# A Helical Minibinder Against a Fic Family Protein

An arginine on one of the target's helices offered a long, positively charged side chain to the binder. Beside it lay a partly hydrophobic loop and, beyond that, strands bearing another arginine. The target was a Fic family protein from Propionibacterium sp., and the binder was a 68-residue minibinder that met it with two helices.

Target sequence: MFATAVLTATEQAGHLATDLADLRAGWDERLNRARSASGKVRGVRADSATALIVRDLPATPVLTSATVQRSHGVSHVAADRALAELVAAEILLVHERRGVRYYQAPEVLDLVTVTERRLVPRT

Starting binder: SDEEIEREGMIFLKWLLKRIKELKEEIKSGDPNKKEKKKRYKNMMEDLKEYLEIFGVEYEELEKELKQ

All structures, and all judgments of whether binding rose, fell or held, were computed rather than measured. Each step mutated the current lead, the best design up to that point.

## The loop and its flanks

The first step, F12S, removed a ring on binder helix 1 that lay against target P61 and V62. With this mutation, binding was likely to be comparable, and it was not kept. Serine still touched V62, while binder W15 gained a hydrogen bond to the target backbone and R19 lost one. Such readjustments may have offset the missing ring.

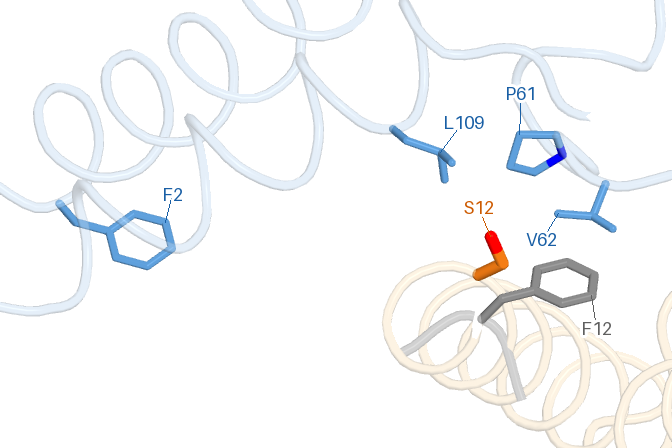
F12S near target P61, V62 and L109, with the old side chain gray, the new one orange and target residues blue. The close-ups each come from a single predicted structure, whose polar contacts are dashed; a bond that most other predictions lack is treated as absent in the text.

On helix 2, E46A shortened a glutamate that rested against the helical arginine, target R70. Once it was introduced, the predicted interaction persisted unaltered, and the lead stayed. Alanine still touched R70, suggesting that this position did not need a charge.

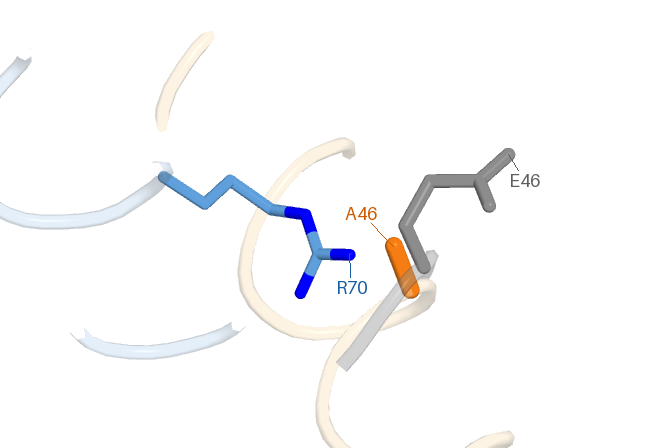
E46A beside target R70.

E53Q neutralized a helix 2 glutamate that only grazed target R98. The sequence containing it was predicted to bind more tightly and became the current lead. Glutamine lay against target V100, and an uncharged amide was probably easier to accommodate beside that hydrophobic side chain.

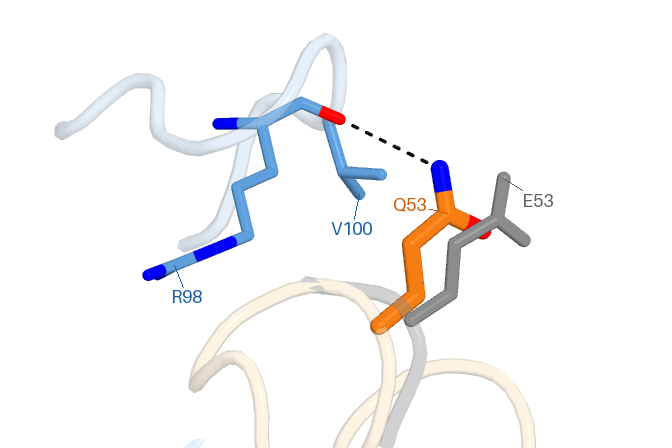
E53Q with target R98 and V100.

W15M replaced a helix 1 tryptophan that sat on target A59. With it, the binder's modelled hold tightened, and the mutation was carried forward. Methionine only brushed target P58, A59, P61 and V112, so relief from a bulky, rigid ring seemed a likelier cause than new packing.

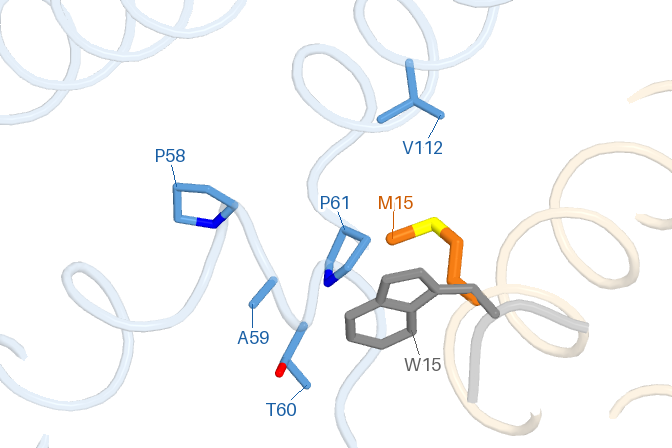
W15M among target P58, A59, P61 and V112.

## The arginines and their surroundings

N43H and D47K were made together on helix 2. N43 had leaned on target R70, while D47 had formed a salt bridge with it and touched target T67. In terms of predicted binding, the pair was a large setback and was discarded. The binder could no longer be placed reliably. Lysine facing arginine plausibly turned attraction into repulsion, although the histidine might have contributed.

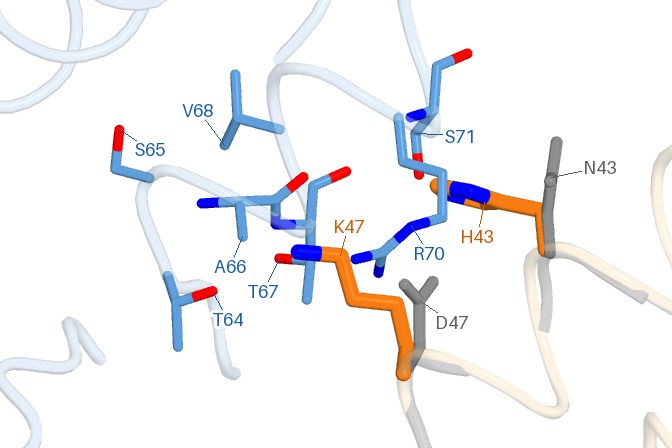
N43H and D47K laid onto the earlier design's pose, near target T67 and R70.

F55M exchanged a helix 2 ring, seated against target V62 and Y102, for a flexible chain. Binding was likely to be far poorer, so F55 stayed. Methionine made a backbone hydrogen bond to target R98 but lost the ring's packing. Binder D2 and I5 also let go of target R97, and binder Y51 lost its hydrogen bond to T67. The ring apparently helped seat both helices.

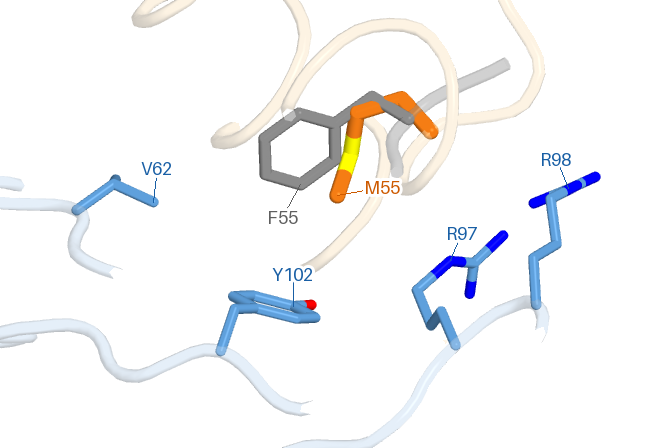
F55M with target V62, R97, R98 and Y102.

E8V altered a helix 1 glutamate that hydrogen-bonded to target Q104, touched L109 and lay near the like charge of D110. Once it was introduced, the computed interaction remained much the same, and the lead was unchanged. Valine retained the L109 contact; losing the hydrogen bond and relieving the repulsion may have cancelled out.

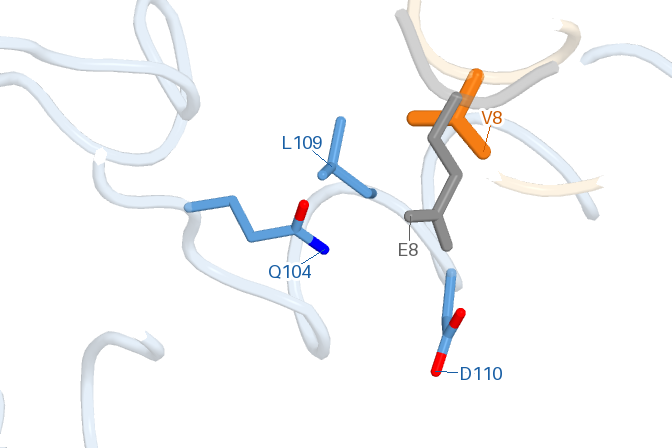
E8V with target Q104, L109 and D110.

E8S put a small polar residue in place of the same glutamate. This sequence was predicted to bind with unchanged tightness and was not adopted. Serine scarcely reached target L109, implying that packing there mattered little.

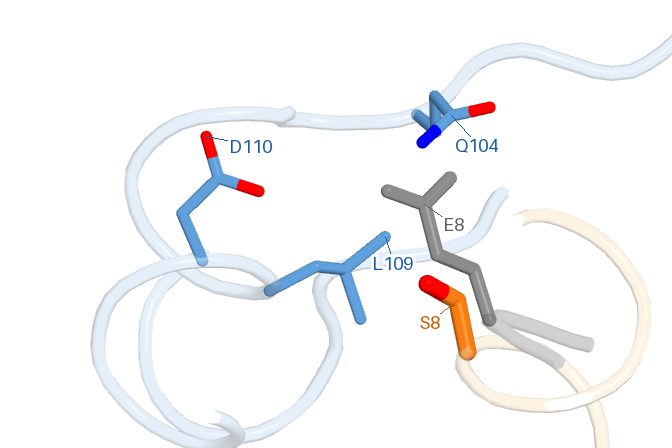
E8S with target Q104, L109 and D110.

D47R, made alone, replaced the aspartate that touched target T67 and paired with R70. With it, the modelled hold loosened sharply, and D47 was retained. No dependable binding arrangement emerged. A long, positive side chain evidently fitted poorly opposite R70, which also offered a sufficient explanation for the earlier D47K pair.

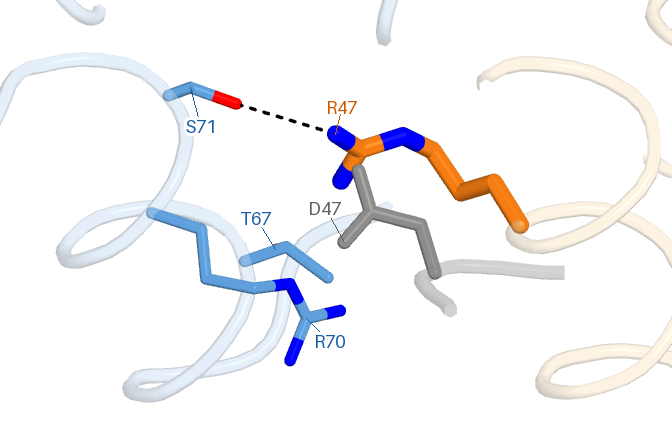
D47R near target T67, R70 and S71.

I54Y enlarged a helix 2 residue that nestled against target V100 and Y102 and made a backbone hydrogen bond to R98. For predicted binding, it fell far behind the current lead and was dropped. The complex had no trustworthy geometry, perhaps because tyrosine was too large for a space that suited isoleucine.

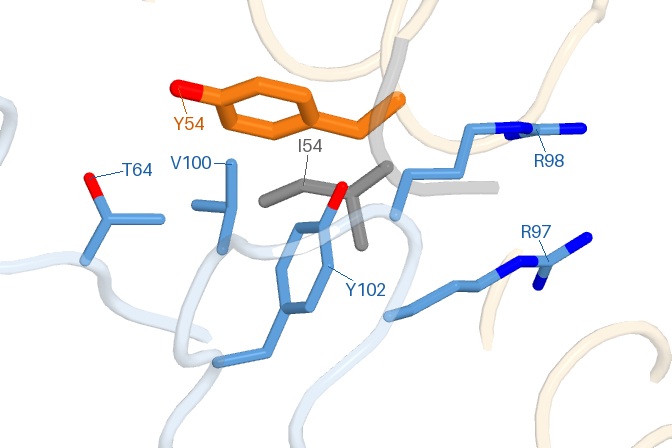
I54Y among target R97, R98, V100 and Y102.

D2E lengthened the acid near the start of helix 1 that formed a salt bridge with target R97. Binding was likely to be comparable, and the lead stayed. Glutamate preserved the bridge and binder I54 gained contact with R97, so either acid seemed adequate.

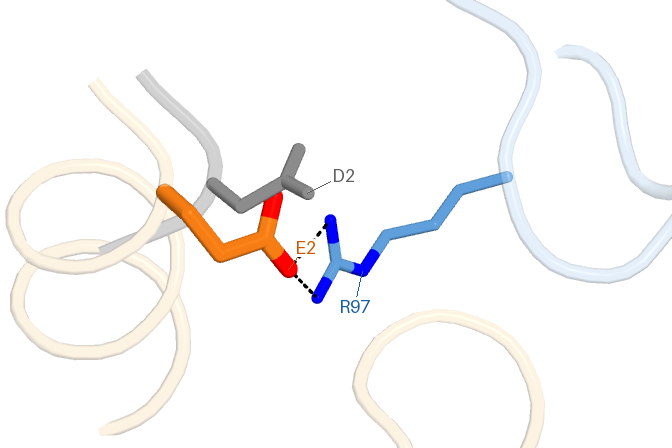
D2E beside target R97.

## The face of helix 1 and its neighbours on helix 2

E8A trimmed away the binder glutamate facing target Q104, L109 and D110. Once it was introduced, the predicted interaction was essentially unaltered, and it was set aside. Alanine made only glancing contact with L109, further evidence of a tolerant position.

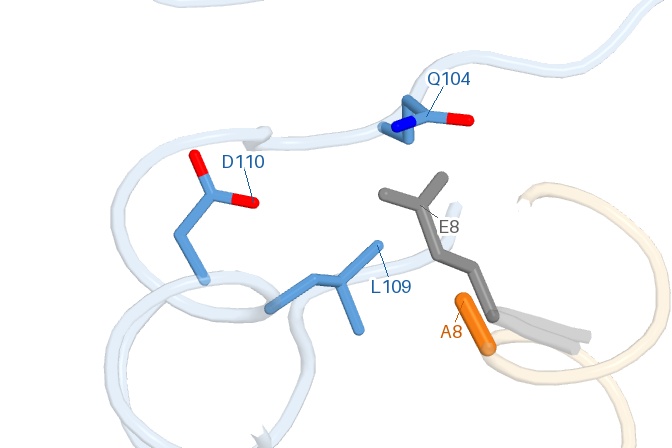
E8A with target Q104, L109 and D110.

E8M changed that glutamate again, alongside E50K, which reversed the charge of a helix 2 residue that touched and hydrogen-bonded to target T64. This sequence was predicted to bind more loosely and was not kept. Methionine rested on L109, but lysine found no stable partner, and binder E46 and D47 lost packing against R70 and T67, respectively. Given the tolerance at position 8, a positive charge near R70 was the likelier cause, though neither mutation was tested alone.

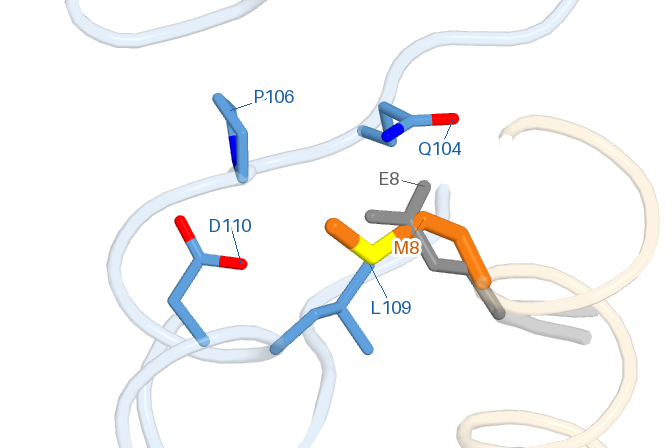
E8M with target Q104, P106, L109 and D110.

M15L put a branched side chain where methionine lightly touched target P58, A59, P61 and V112. With it, the modelled hold was unchanged, and M15 remained. Leucine made no lasting contact, supporting the idea that removing tryptophan had mattered more than what replaced it.

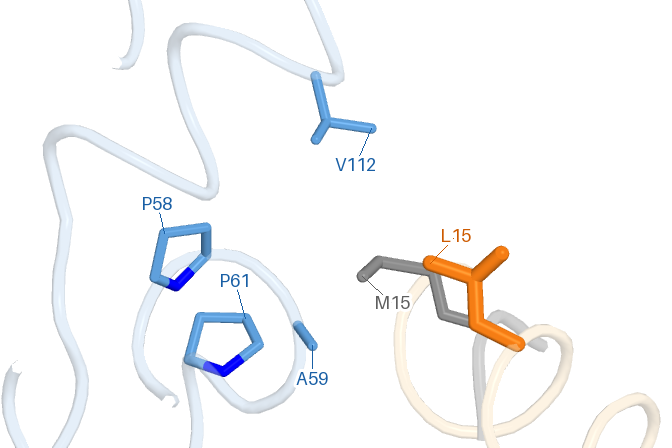
M15L near target P58, A59, P61 and V112.

I54N made the binder residue against target V100 and Y102 polar while keeping a similar size. In predicted binding, it was a major loss and was rejected. Its position on the target became uncertain. Taken with I54Y, this suggested that the site required both hydrophobicity and a compact shape.

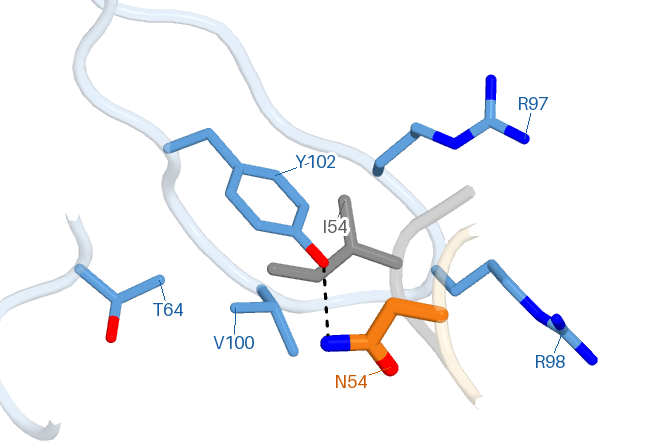
I54N among target R97, R98, V100 and Y102.

D2E, at the salt bridge to target R97, was next combined with R19Q, on a helix 1 arginine that touched target A59 and hydrogen-bonded to its backbone. Binding was likely to be better, and this variant became the current lead. The bridge and hydrogen bond both survived. Binder Y51 gained contact with target L63, and I54 gained packing and a backbone hydrogen bond with R97, although binder E6 lost its bridge to R97. Since D2E alone had been neutral, R19Q probably drove the gain, perhaps by supplying the same hydrogen bond with less bulk and no charge.

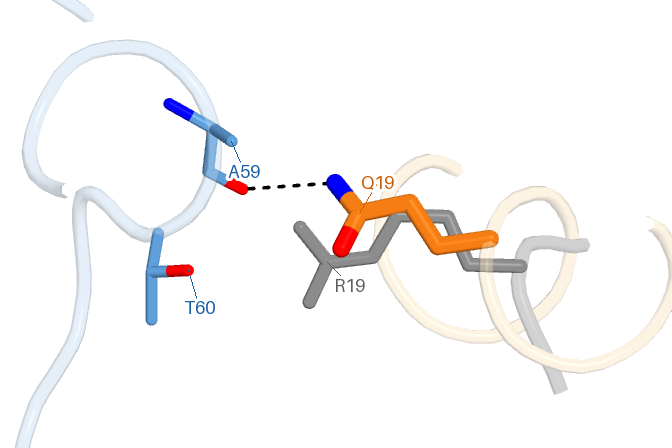
R19Q beside target A59 and T60.

## The aromatic residues against the loop

E8V, at the glutamate near target Q104 and D110, was paired with Y51L. The helix 2 tyrosine had lain against target V62, L63 and T67, hydrogen-bonding to T67 and the V62 backbone. Once both were introduced, the predicted interaction weakened, and the lead stayed. Valine touched L109, but leucine only skimmed V62 and T64. E8V had been neutral in an earlier lead, so losing tyrosine's ring and hydroxyl was the probable cause.

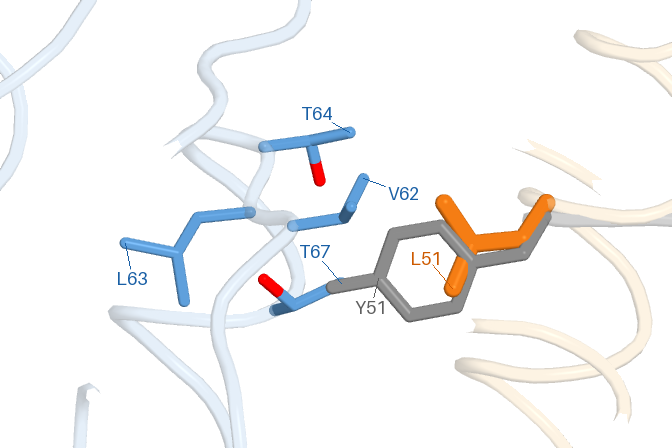
Y51L with target V62, L63, T64 and T67.

E8Q neutralized the same glutamate, while F12L replaced the binder ring covering target T60, P61 and V62. This sequence was predicted to bind far more loosely and was discarded. Glutamine kept the Q104 hydrogen bond and leucine still touched P61 and V62, but binder M15 lost contact with A59, and Y51 lost its L63 contact and T67 hydrogen bond. The binder may have shifted on the loop. Because F12S and single mutations of E8 had been tolerated in earlier leads, the size of the loss was not readily explained or assigned to either mutation.

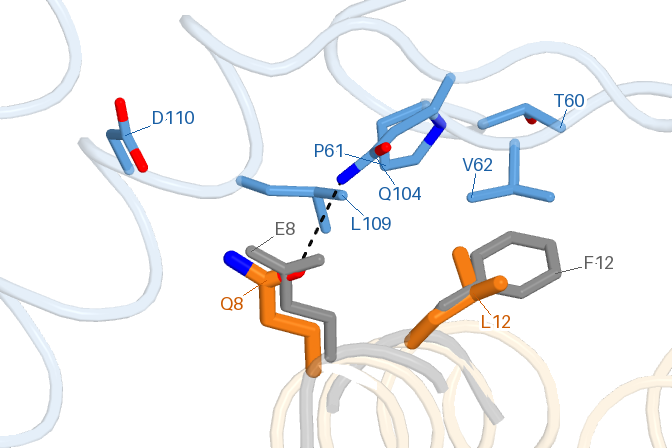
F12L and E8Q with target T60, P61, V62, Q104, L109 and D110.

## The complete interface

The best design carried D2E, W15M, R19Q and E53Q. Its interface was modelled with confidence, and it was predicted to bind far better than the starting design.

Final binder: SEEEIEREGMIFLKMLLKQIKELKEEIKSGDPNKKEKKKRYKNMMEDLKEYLQIFGVEYEELEKELKQ

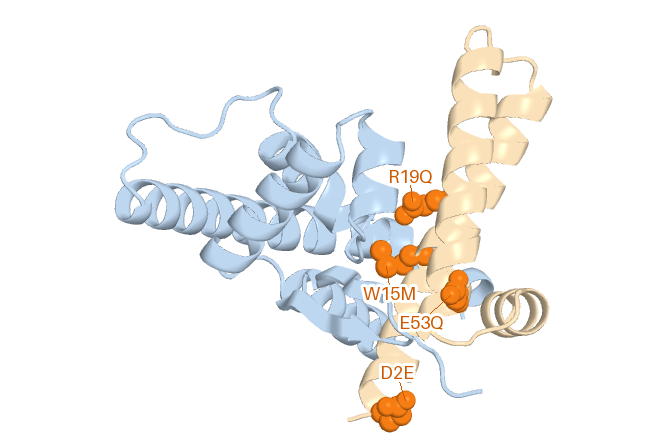
The whole final complex, with the target pale blue, the binder pale orange and side chains that differ from the start as orange spheres.

The predictions favored an interface carried mainly by binder helix 2. They called for compact, hydrophobic I54 against target V100 and Y102, aromatic F55 against V62 and Y102, and probably Y51, with its ring on the loop and its hydroxyl available for hydrogen bonding. Acidic D47 suited target R70, with E50 supporting it at T64 and R70, while neutral glutamine was preferred to glutamate at position 53.

On helix 1, the predictions favored methionine or leucine at 15 and probably glutamine at 19, and accepted either acid at 2, facing target R97. Binder positions 8 and 46 tolerated small residues, while the evidence on F12 was mixed enough to favor retaining it. The changes to avoid were positive charge facing R70, a bulky or polar residue at 54, tryptophan at 15, and loss of the rings at 55 and probably 51.